# Side-chain preferences of a minibinder against a bacterial heme-binding protein

The target is a heme-binding protein from Pseudomonadota, and the chain considered here may be one domain of it.

Target sequence: MSSKPVLTLDDARRIAAAAETEAQANGWKVTIAVADDGGHLLYLQRTHDTKFGSVETAIMKAHAAVAFQYATKDSETAVQTGRLIHLALPGVIPAEGGVPLLRDGVVIGGLGISGVRATQDGQIAAAGAAAL

The binder is a helical miniprotein of 87 residues.

Starting sequence: SINDLAWQALERGDIAATGDLMHLAVEVDGQLSPAENAAGKRRYLAGLTPAQRRRSIALVEELRRVAVRYEFYYEIPIYDEALRELR

Folding the sequences together gives this model.
């Protein structure tokens, strides 16, 4: 089996730092979760006064992005466009803020953001993913 | 249609096939205009069987319950709109 890229803890910290910078620039308080290519939590960061439910949701968004190989915004859009079968997929979360992390076209992890509006979570996720 | 095939796969318990079809649907929908997606939505909702509609309602209600529990108030209007359209 040929080796594939691995998302390292150093990668996750860099991604989280970029996400945090974007959140801070807007005054947004969020939980940032990074998952590996198996969908398992690699790194978690939470601003201390972020809503308590954002922790589980950020983890779910990171996991879903890996499991489904597409952004959680795509699940949100699918619900809004009536493709409700998406809701039956185990682990789906139809709320923007989860994005796959790609190296050379391969998903090597996921990034999940939760704590503000879904579009704002997504803006933070895009900033974090760009630092990969 | 992709929706028909996906409902059939789901009804037989084939979660992997359901997921593959929904991945394809994401790709297809990404190529559609907002107007084309709106027309598709009306067709997809009209095509639900009573059982599929009840299942869809239950799934949205569960997502809404989770959003309330975790205080994700920003997502609740999305779920409420979906319920209005299903009920």
């Amino acid at each position: 089996m040929s080796s594939k890229p691995v998302l390292t803890l150093d990668d996750a910290r860099r991604i989280a730092a970029a996400a945090e910078t974007e959140a801070q620039a807007n005054g947004w308080k969020v939980t940032i979760a990074v998952a590996d290519d198996g969908g398992h939590l690699l790194y978690l960061q939470r601003t201390h006064d972020t809503k308590f439910g954002s922790v589980e949701t950020a983890i779910m968004k990171a996991h879903a992005a890996v499991a489904f190989q597409y952004a959680t915004k795509d699940s949100e859009t699918a619900v809004q466009t009536g493709r409700l079968i998406h809701l039956a997929l185990p682990g789906v979360i139809p709320a923007e803020g989860g994005v796959p992390l790609l190296r050379d076209g391969v998903v090597i992890g996921g990034l999940g953001i939760s704590g503000v509006r879904a579009t704002q979570d997504g803006q933070i996720a895009a900033a974090g993913a760009a630092a990969l | 249609s992709i929706n028909d095939l996906a409902w059939q796969a789901l009804e037989r318990g084939d979660i992997a096939a359901t997921g593959d079809l929904m991945h394809l649907a994401v790709e297809v929908d990404g190529q559609l205009s907002p107007a084309e997606n709106a027309a598709g939505k009306r067709r997809y909702l009209a095509g639900l069987t009573p059982a599929q509609r009840r299942r869809s309602i239950a799934l949205v209600e569960e997502l809404r319950r989770v959003a309330v529990r975790y205080e994700f108030y920003y997502e609740i209007p999305i779920y409420d709109e979906a319920l209005r359209e299903l009920r």

The site centres on target residues Thr81 to Ala95, a largely nonpolar stretch of helix and loop that also carries Arg83. It is bordered by target Phe68 and Tyr70 and by the target segment from Phe52 to Lys61. All structures and outcomes described here are computed predictions, untested by experiment.

Each step mutates the working design, meaning the best binder so far, and is judged against it.

## The central helix and its neighbours

The first step, A6L+L59Q, is predicted to be strongly advantageous. In binder helix 1, Leu6 keeps the contact that alanine makes with target Ile85 while offering more nonpolar surface. In helix 4, Gln59 still lies against target Leu87 and Ala88, and its amide adds hydrogen bonds to the backbone of target Leu87 and Leu89, which leucine cannot form. The pose also shifts, moving binder Leu10 from target Ala88 to Leu89 and Pro90. The share of each mutation is unresolved, and both enter the working design.

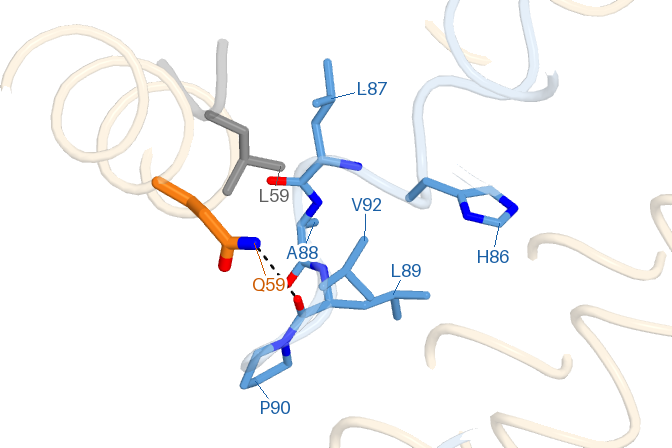
L59Q beside target Leu87, Ala88 and Leu89, with the old side chain in gray, the new one in orange and target residues in blue. Only one of the repeated predictions is pictured each time, with dashes for its possible hydrogen bonds; some don't hold up in repeat predictions, and the text doesn't count them.

L10Q+K41R is predicted to be tolerated, without a gain that would carry it forward. Gln10 retains target Leu89 but loses Pro90, while Arg41 in helix 3 meets target Gly82 and Leu84 just as lysine does. Exchanging one long, basic side chain for another probably alters little.

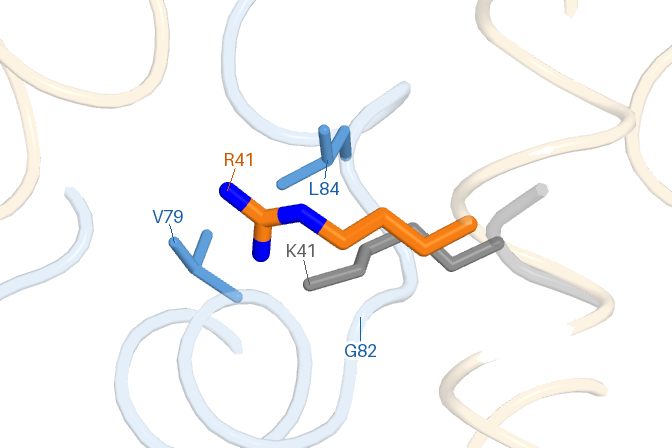
K41R with target Val79, Gly82 and Leu84.

The calculation strongly disfavors L6K+K41L. The variant cannot be placed reliably on the target, so its contacts are unknown. A charge replaces the leucine next to target Ile85, and a shorter, branched side chain replaces the lysine along target Gly82 and Leu84. Either could be responsible.

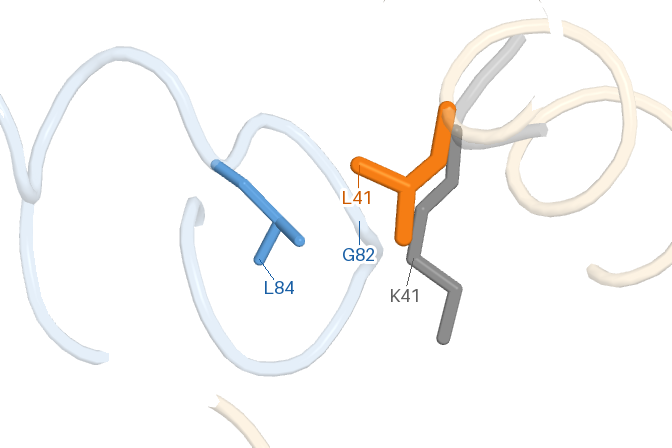
K41L near target Gly82 and Leu84, with the variant superimposed on the earlier design's pose.

Y44L, in helix 3, is predicted to be severely damaging. Tyr44 rests against target Leu84 and Ile85, whereas leucine meets target Gly82 and Arg83 instead. Farther away, binder His23 loses its contacts with target Gln69 and Tyr70. The aromatic ring thus appears to help seat the binder as a whole, in a way the smaller side chain cannot.

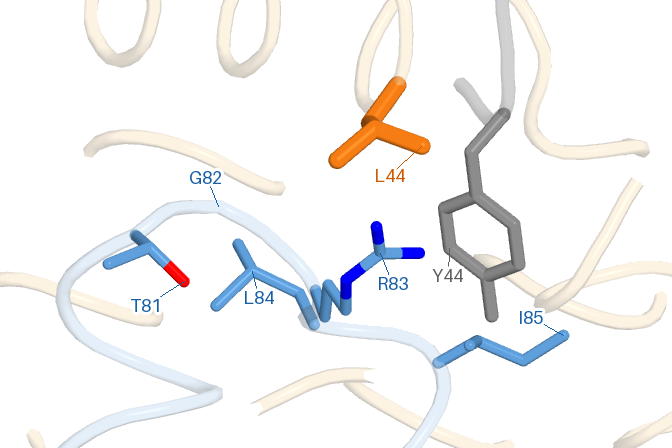
Y44L beside the target stretch from Thr81 to Ile85.

M22L, in helix 2, is neutral in the calculation, and methionine stays. Leucine touches the same target residues, Phe68, Tyr70, His86 and Leu89, although binder Leu10 and Thr18 lose contact with target Leu89. This pocket seems to accept another nonpolar side chain of similar volume.

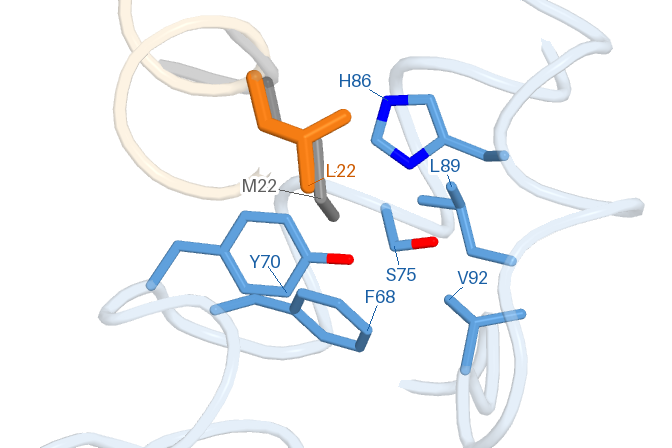
M22L among target Phe68, Tyr70, His86 and Leu89.

M22Y+Y44I is heavily disfavored by the calculation, which finds no dependable binding arrangement. Tyrosine may be too bulky for the pocket that Met22 fills. However, the step also removes the ring lying on target Leu84 and Ile85, so the loss cannot be assigned to position 22.

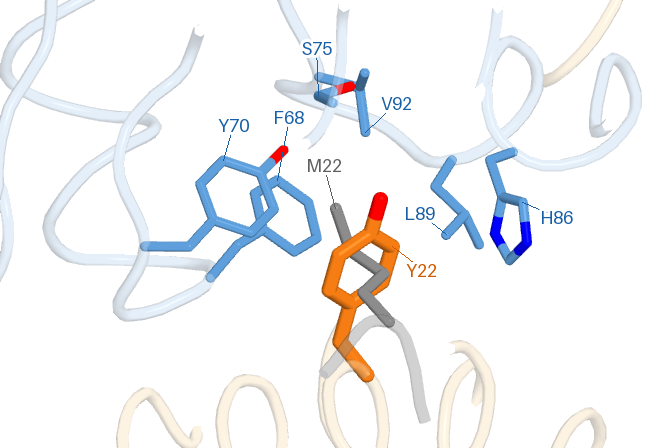
M22Y with target Phe68, Tyr70, His86 and Leu89.

For N37H+Y44L, the predicted damage is large, and the binder's placement is again uncertain. Asn37, in helix 3, only grazes target Thr81 beforehand. Since Y44L is very costly alone, the step shows little about histidine except that it does not compensate.

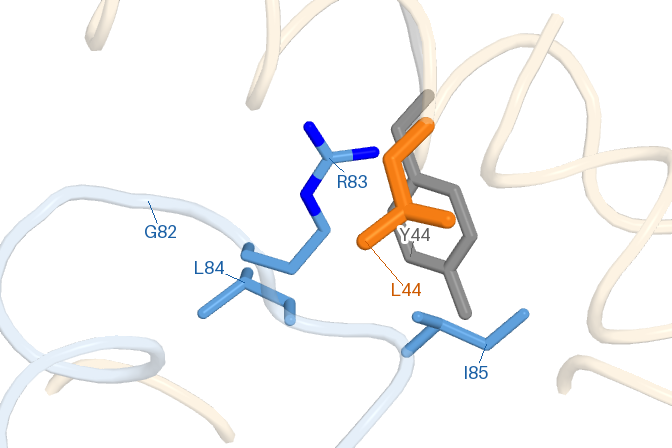
Y44L near target Gly82 to Ile85, with the variant overlaid on the earlier design's pose.

N3Y, near the start of helix 1, is strongly disfavored by the calculation. Asn3 hydrogen-bonds to target Arg83 and touches target Ile85, and tyrosine keeps only the latter contact. Binder Leu6 also parts from target Ile85, and binder Ala25 from target Arg83. The large ring probably both sacrifices a polar interaction and disturbs its neighbours.

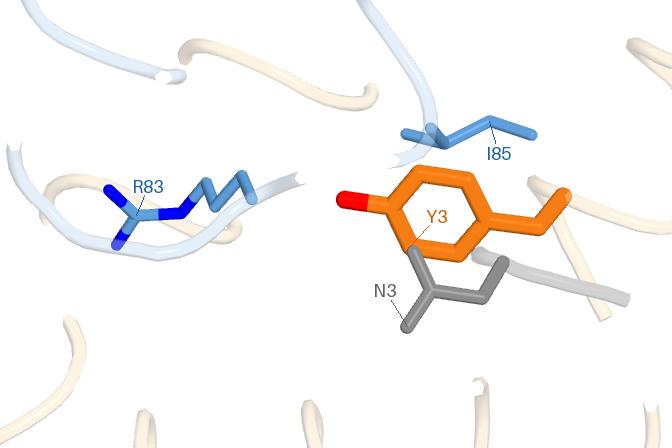
N3Y beside target Arg83 and Ile85.

One helical turn along, L6H is predicted to be highly damaging. Histidine still reaches target Ile85, but binder Asn3 no longer does, and binder Arg55 loses a hydrogen bond to the backbone of target Ala88. A flat, polar ring is plausibly a poor partner for isoleucine, so a contact can persist while its quality declines.

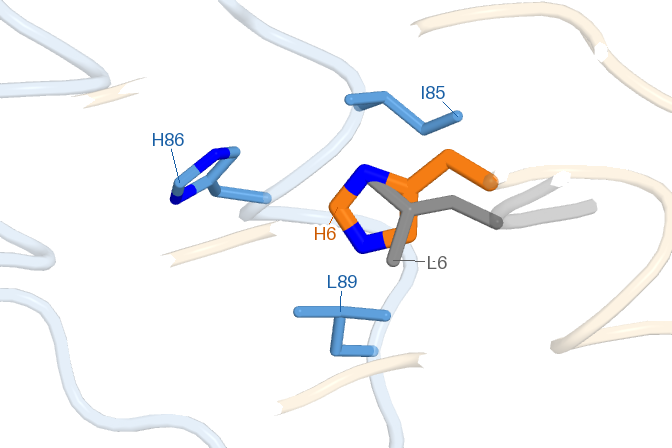
L6H with target Ile85, His86 and Leu89.

N37T leaves the prediction essentially unchanged and is not retained. Threonine, like asparagine, scarcely reaches target Thr81, which suggests that this peripheral position contributes little.

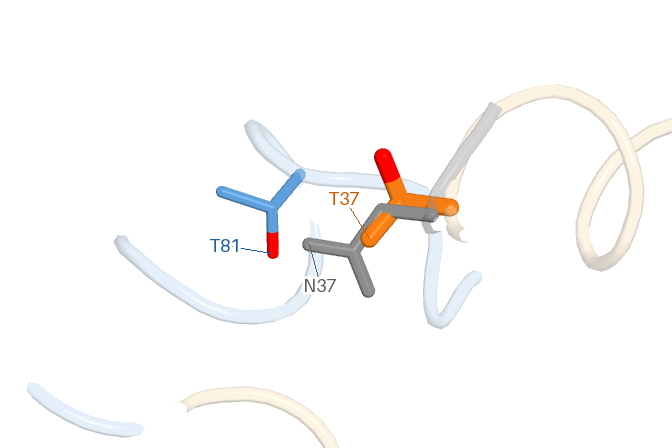
N37T next to target Thr81.

## Helices 4 and 5 and the loop between them

F72D, in the binder loop joining these helices, is predicted to be tolerated. Phenylalanine lies against target Gly53 and Thr57, whereas aspartate makes no lasting contact with the target. The ring's packing appears dispensable in this setting, but with no gain the working design keeps Phe72.

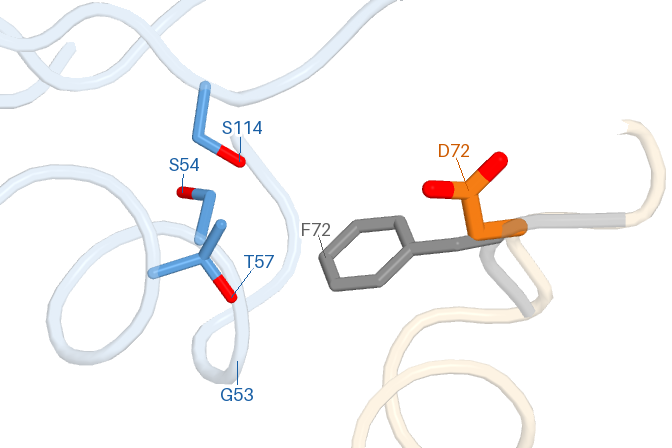
F72D near target Gly53, Ser54 and Thr57.

The calculation favors L63K+Y74D. In helix 4, Leu63 touches target Pro94, while Lys63 runs along target Leu87 and hydrogen-bonds to the backbone of Leu87 and Leu89. Lysine suits such a site because its nonpolar stem ends in a donor for carbonyl oxygens. Binder Gln59 meanwhile gives up target Leu87 and gains Pro90. In helix 5, Asp74 loses the hydrogen bond and most of the contact that tyrosine has with target Arg117. The new backbone bonds are a plausible source of the gain, but neither mutation is tested alone. Both are carried forward.

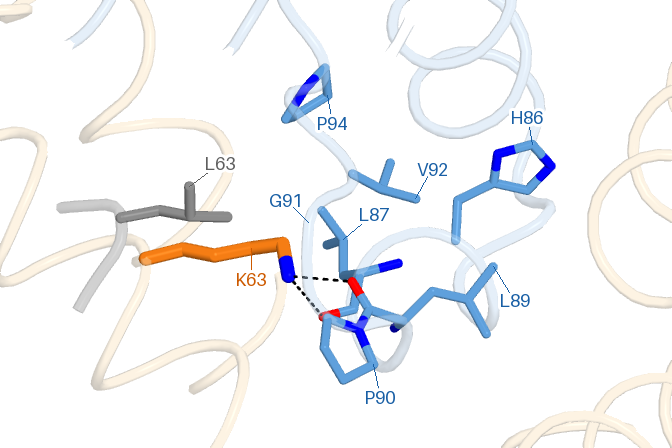
L63K beside target Leu87, Leu89, Val92 and Pro94.

## The flanks of the site

N3D is tolerated in the calculation but is not adopted. Aspartate turns the hydrogen bond with target Arg83 into a salt bridge and still touches target Ile85. Taken with N3Y, this suggests that position 3 needs a small polar partner for the arginine, with or without a charge.

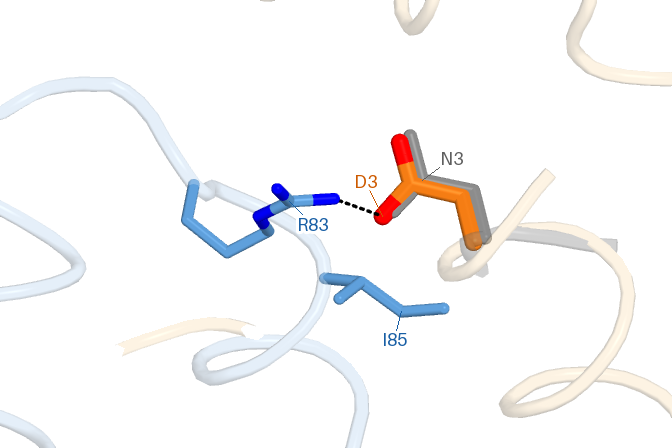
N3D with target Arg83 and Ile85.

T18Q+Y70L is predicted to be advantageous, and the pair joins the working design. In helix 2, Gln18 keeps threonine's contact with target Phe68 but not that with Leu89. In helix 4, Leu70 stays on target Gly53 and Glu56 and releases Phe52. Binder Glu71 now meets target Phe52, and binder Arg69 forms a salt bridge with target Glu56. As both mutated residues lose a partner, the benefit may come through these neighbours.

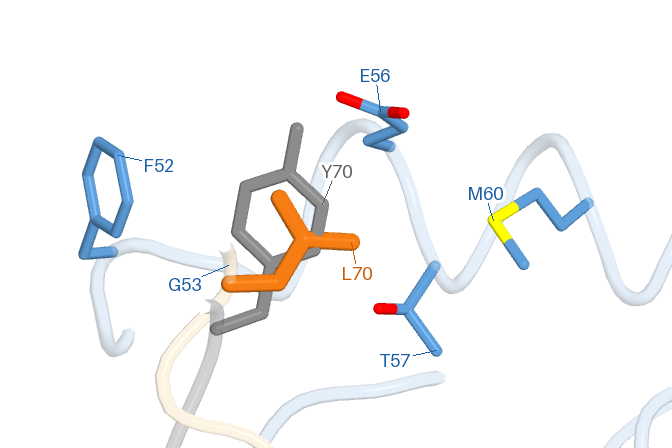
Binder mutation Y70L beside target Phe52, Gly53 and Glu56.

Y44I+L70F is predicted to be very damaging. Phe70 regains target Phe52, but Ile44 leaves target Leu84 and Ile85 and only skims Gly82 and Arg83. Binder helix 1 also loses contacts with target Ile85, Ala88 and Pro90. The result agrees with every other replacement of Tyr44, although a cost from Phe70 cannot be excluded.

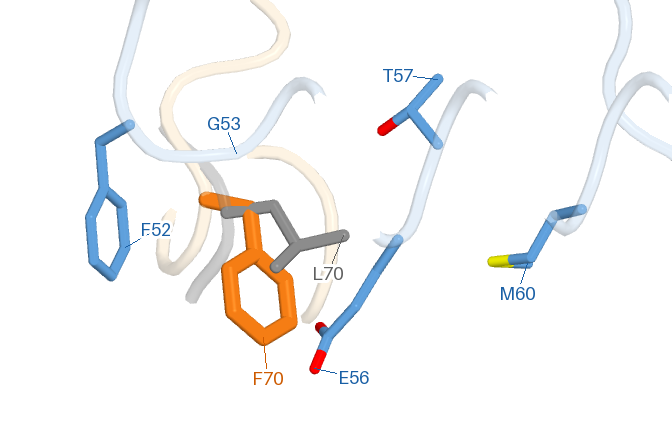
L70F with target Phe52, Gly53 and Glu56.

## The target loop from Leu89 to Ala95 and its surroundings

Q59L, which restores the starting residue, is disfavored by the calculation. Both side chains lie against target Ala88, Leu89 and Pro90, so the local contacts do not explain the difference. The effect may be indirect, since binder Lys63 trades its backbone hydrogen bond with target Leu87 for one with Val92. This single mutation does show that glutamine is preferred here in its own right.

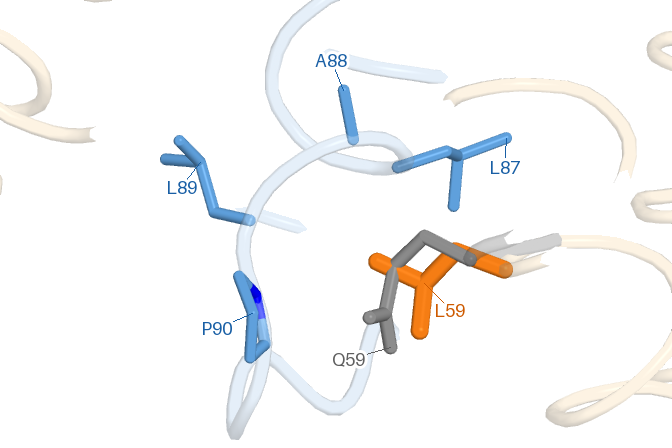
Q59L against target Ala88, Leu89 and Pro90.

With L70N+F72Y the prediction hardly moves, and the working design stands. Asn70 keeps leucine's contacts and adds a hydrogen bond to target Glu56. Tyr72 keeps target Thr57 and Ala95, reaches Ile93 and hydrogen-bonds to Lys61. The added bonds may merely repay the cost of taking polar groups out of water.

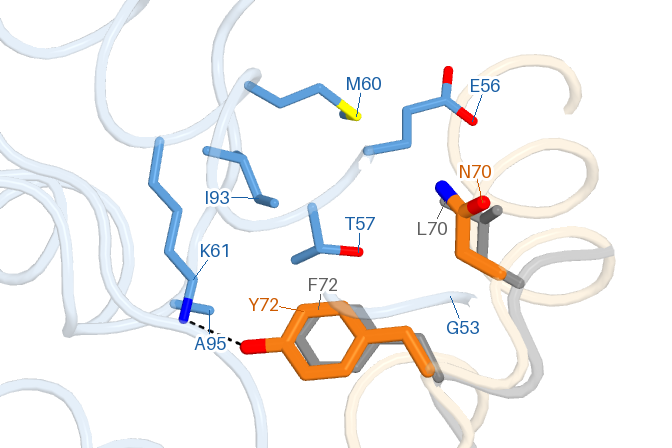
L70N+F72Y among target Glu56, Thr57, Lys61, Ile93 and Ala95.

E75P, early in helix 5, is favored by the calculation and is retained. Glutamate touches target Ala95, whereas proline sits against target Pro94. Binder Asp74 gains a hydrogen bond to the backbone of target Ala118, binder Phe72 reaches target Lys61, and binder Gln18 meets target Leu89. Proline often fits the first turn of a helix, and it may steady this segment while supplying a nonpolar surface.

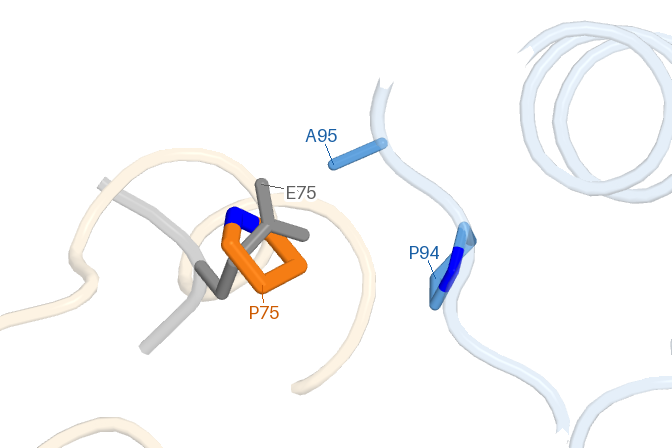
E75P beside target Pro94 and Ala95.

D29Q+K63W is predicted to be damaging. In helix 2, Gln29 replaces a salt bridge to target Arg83 with a hydrogen bond and packing. Trp63 spreads over target Leu87, Leu89, Pro90 and Val92 but lacks lysine's backbone hydrogen bonds, and binder Asn3 loses its bond to target Arg83. Broader packing apparently fails to offset the polar losses, although the two mutations cannot be separated.

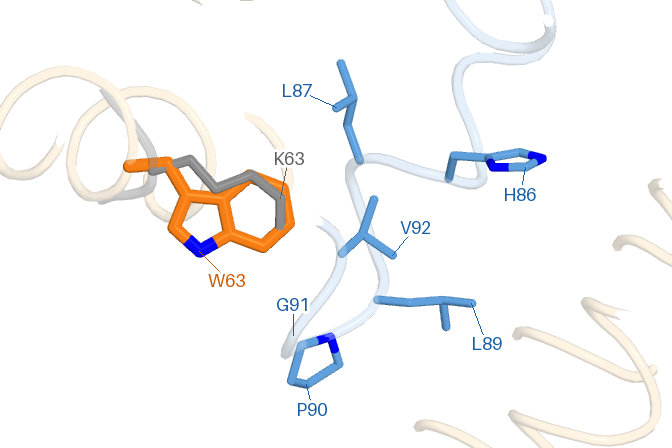
K63W with target Leu87, Leu89, Pro90 and Val92.

## The interface as a whole

The best design overall carries A6L+T18Q+L59Q+L63K+Y70L+Y74D+E75P. The calculation strongly favors it over the start and models its interface with confidence.

Final sequence: SINDLLWQALERGDIAAQGDLMHLAVEVDGQLSPAENAAGKRRYLAGLTPAQRRRSIAQVEEKRRVAVRLEFYDPIPIYDEALRELR

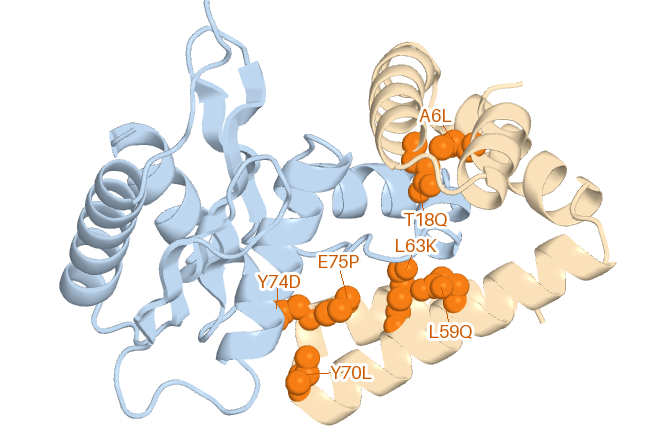
The final complex, with the target in pale blue, the binder in pale orange and side chains that differ from the start as orange spheres.

The predictions favor a binder that covers target Leu84 and Ile85, with tyrosine at position 44 and leucine at 6, and that fills the pocket by target Phe68 with methionine or leucine at 22. Polar partners surround this packing: asparagine or aspartate at 3 for target Arg83, probably aspartate at 29 as well, and glutamine at 59 beside target Ala88 to Pro90. Proline is preferred at 75, against target Pro94. Lysine at 63, which bonds to the target backbone, is supported only as part of a pair, as are binder Gln18, Leu70 and Asp74.

The changes to avoid, by the same predictions, are an aliphatic residue at binder position 44, a bulky ring at 3, histidine and perhaps lysine at 6, and leucine at 59. Position 72 appears permissive, and extra hydrogen bonds around it bring no evident gain in predicted binding.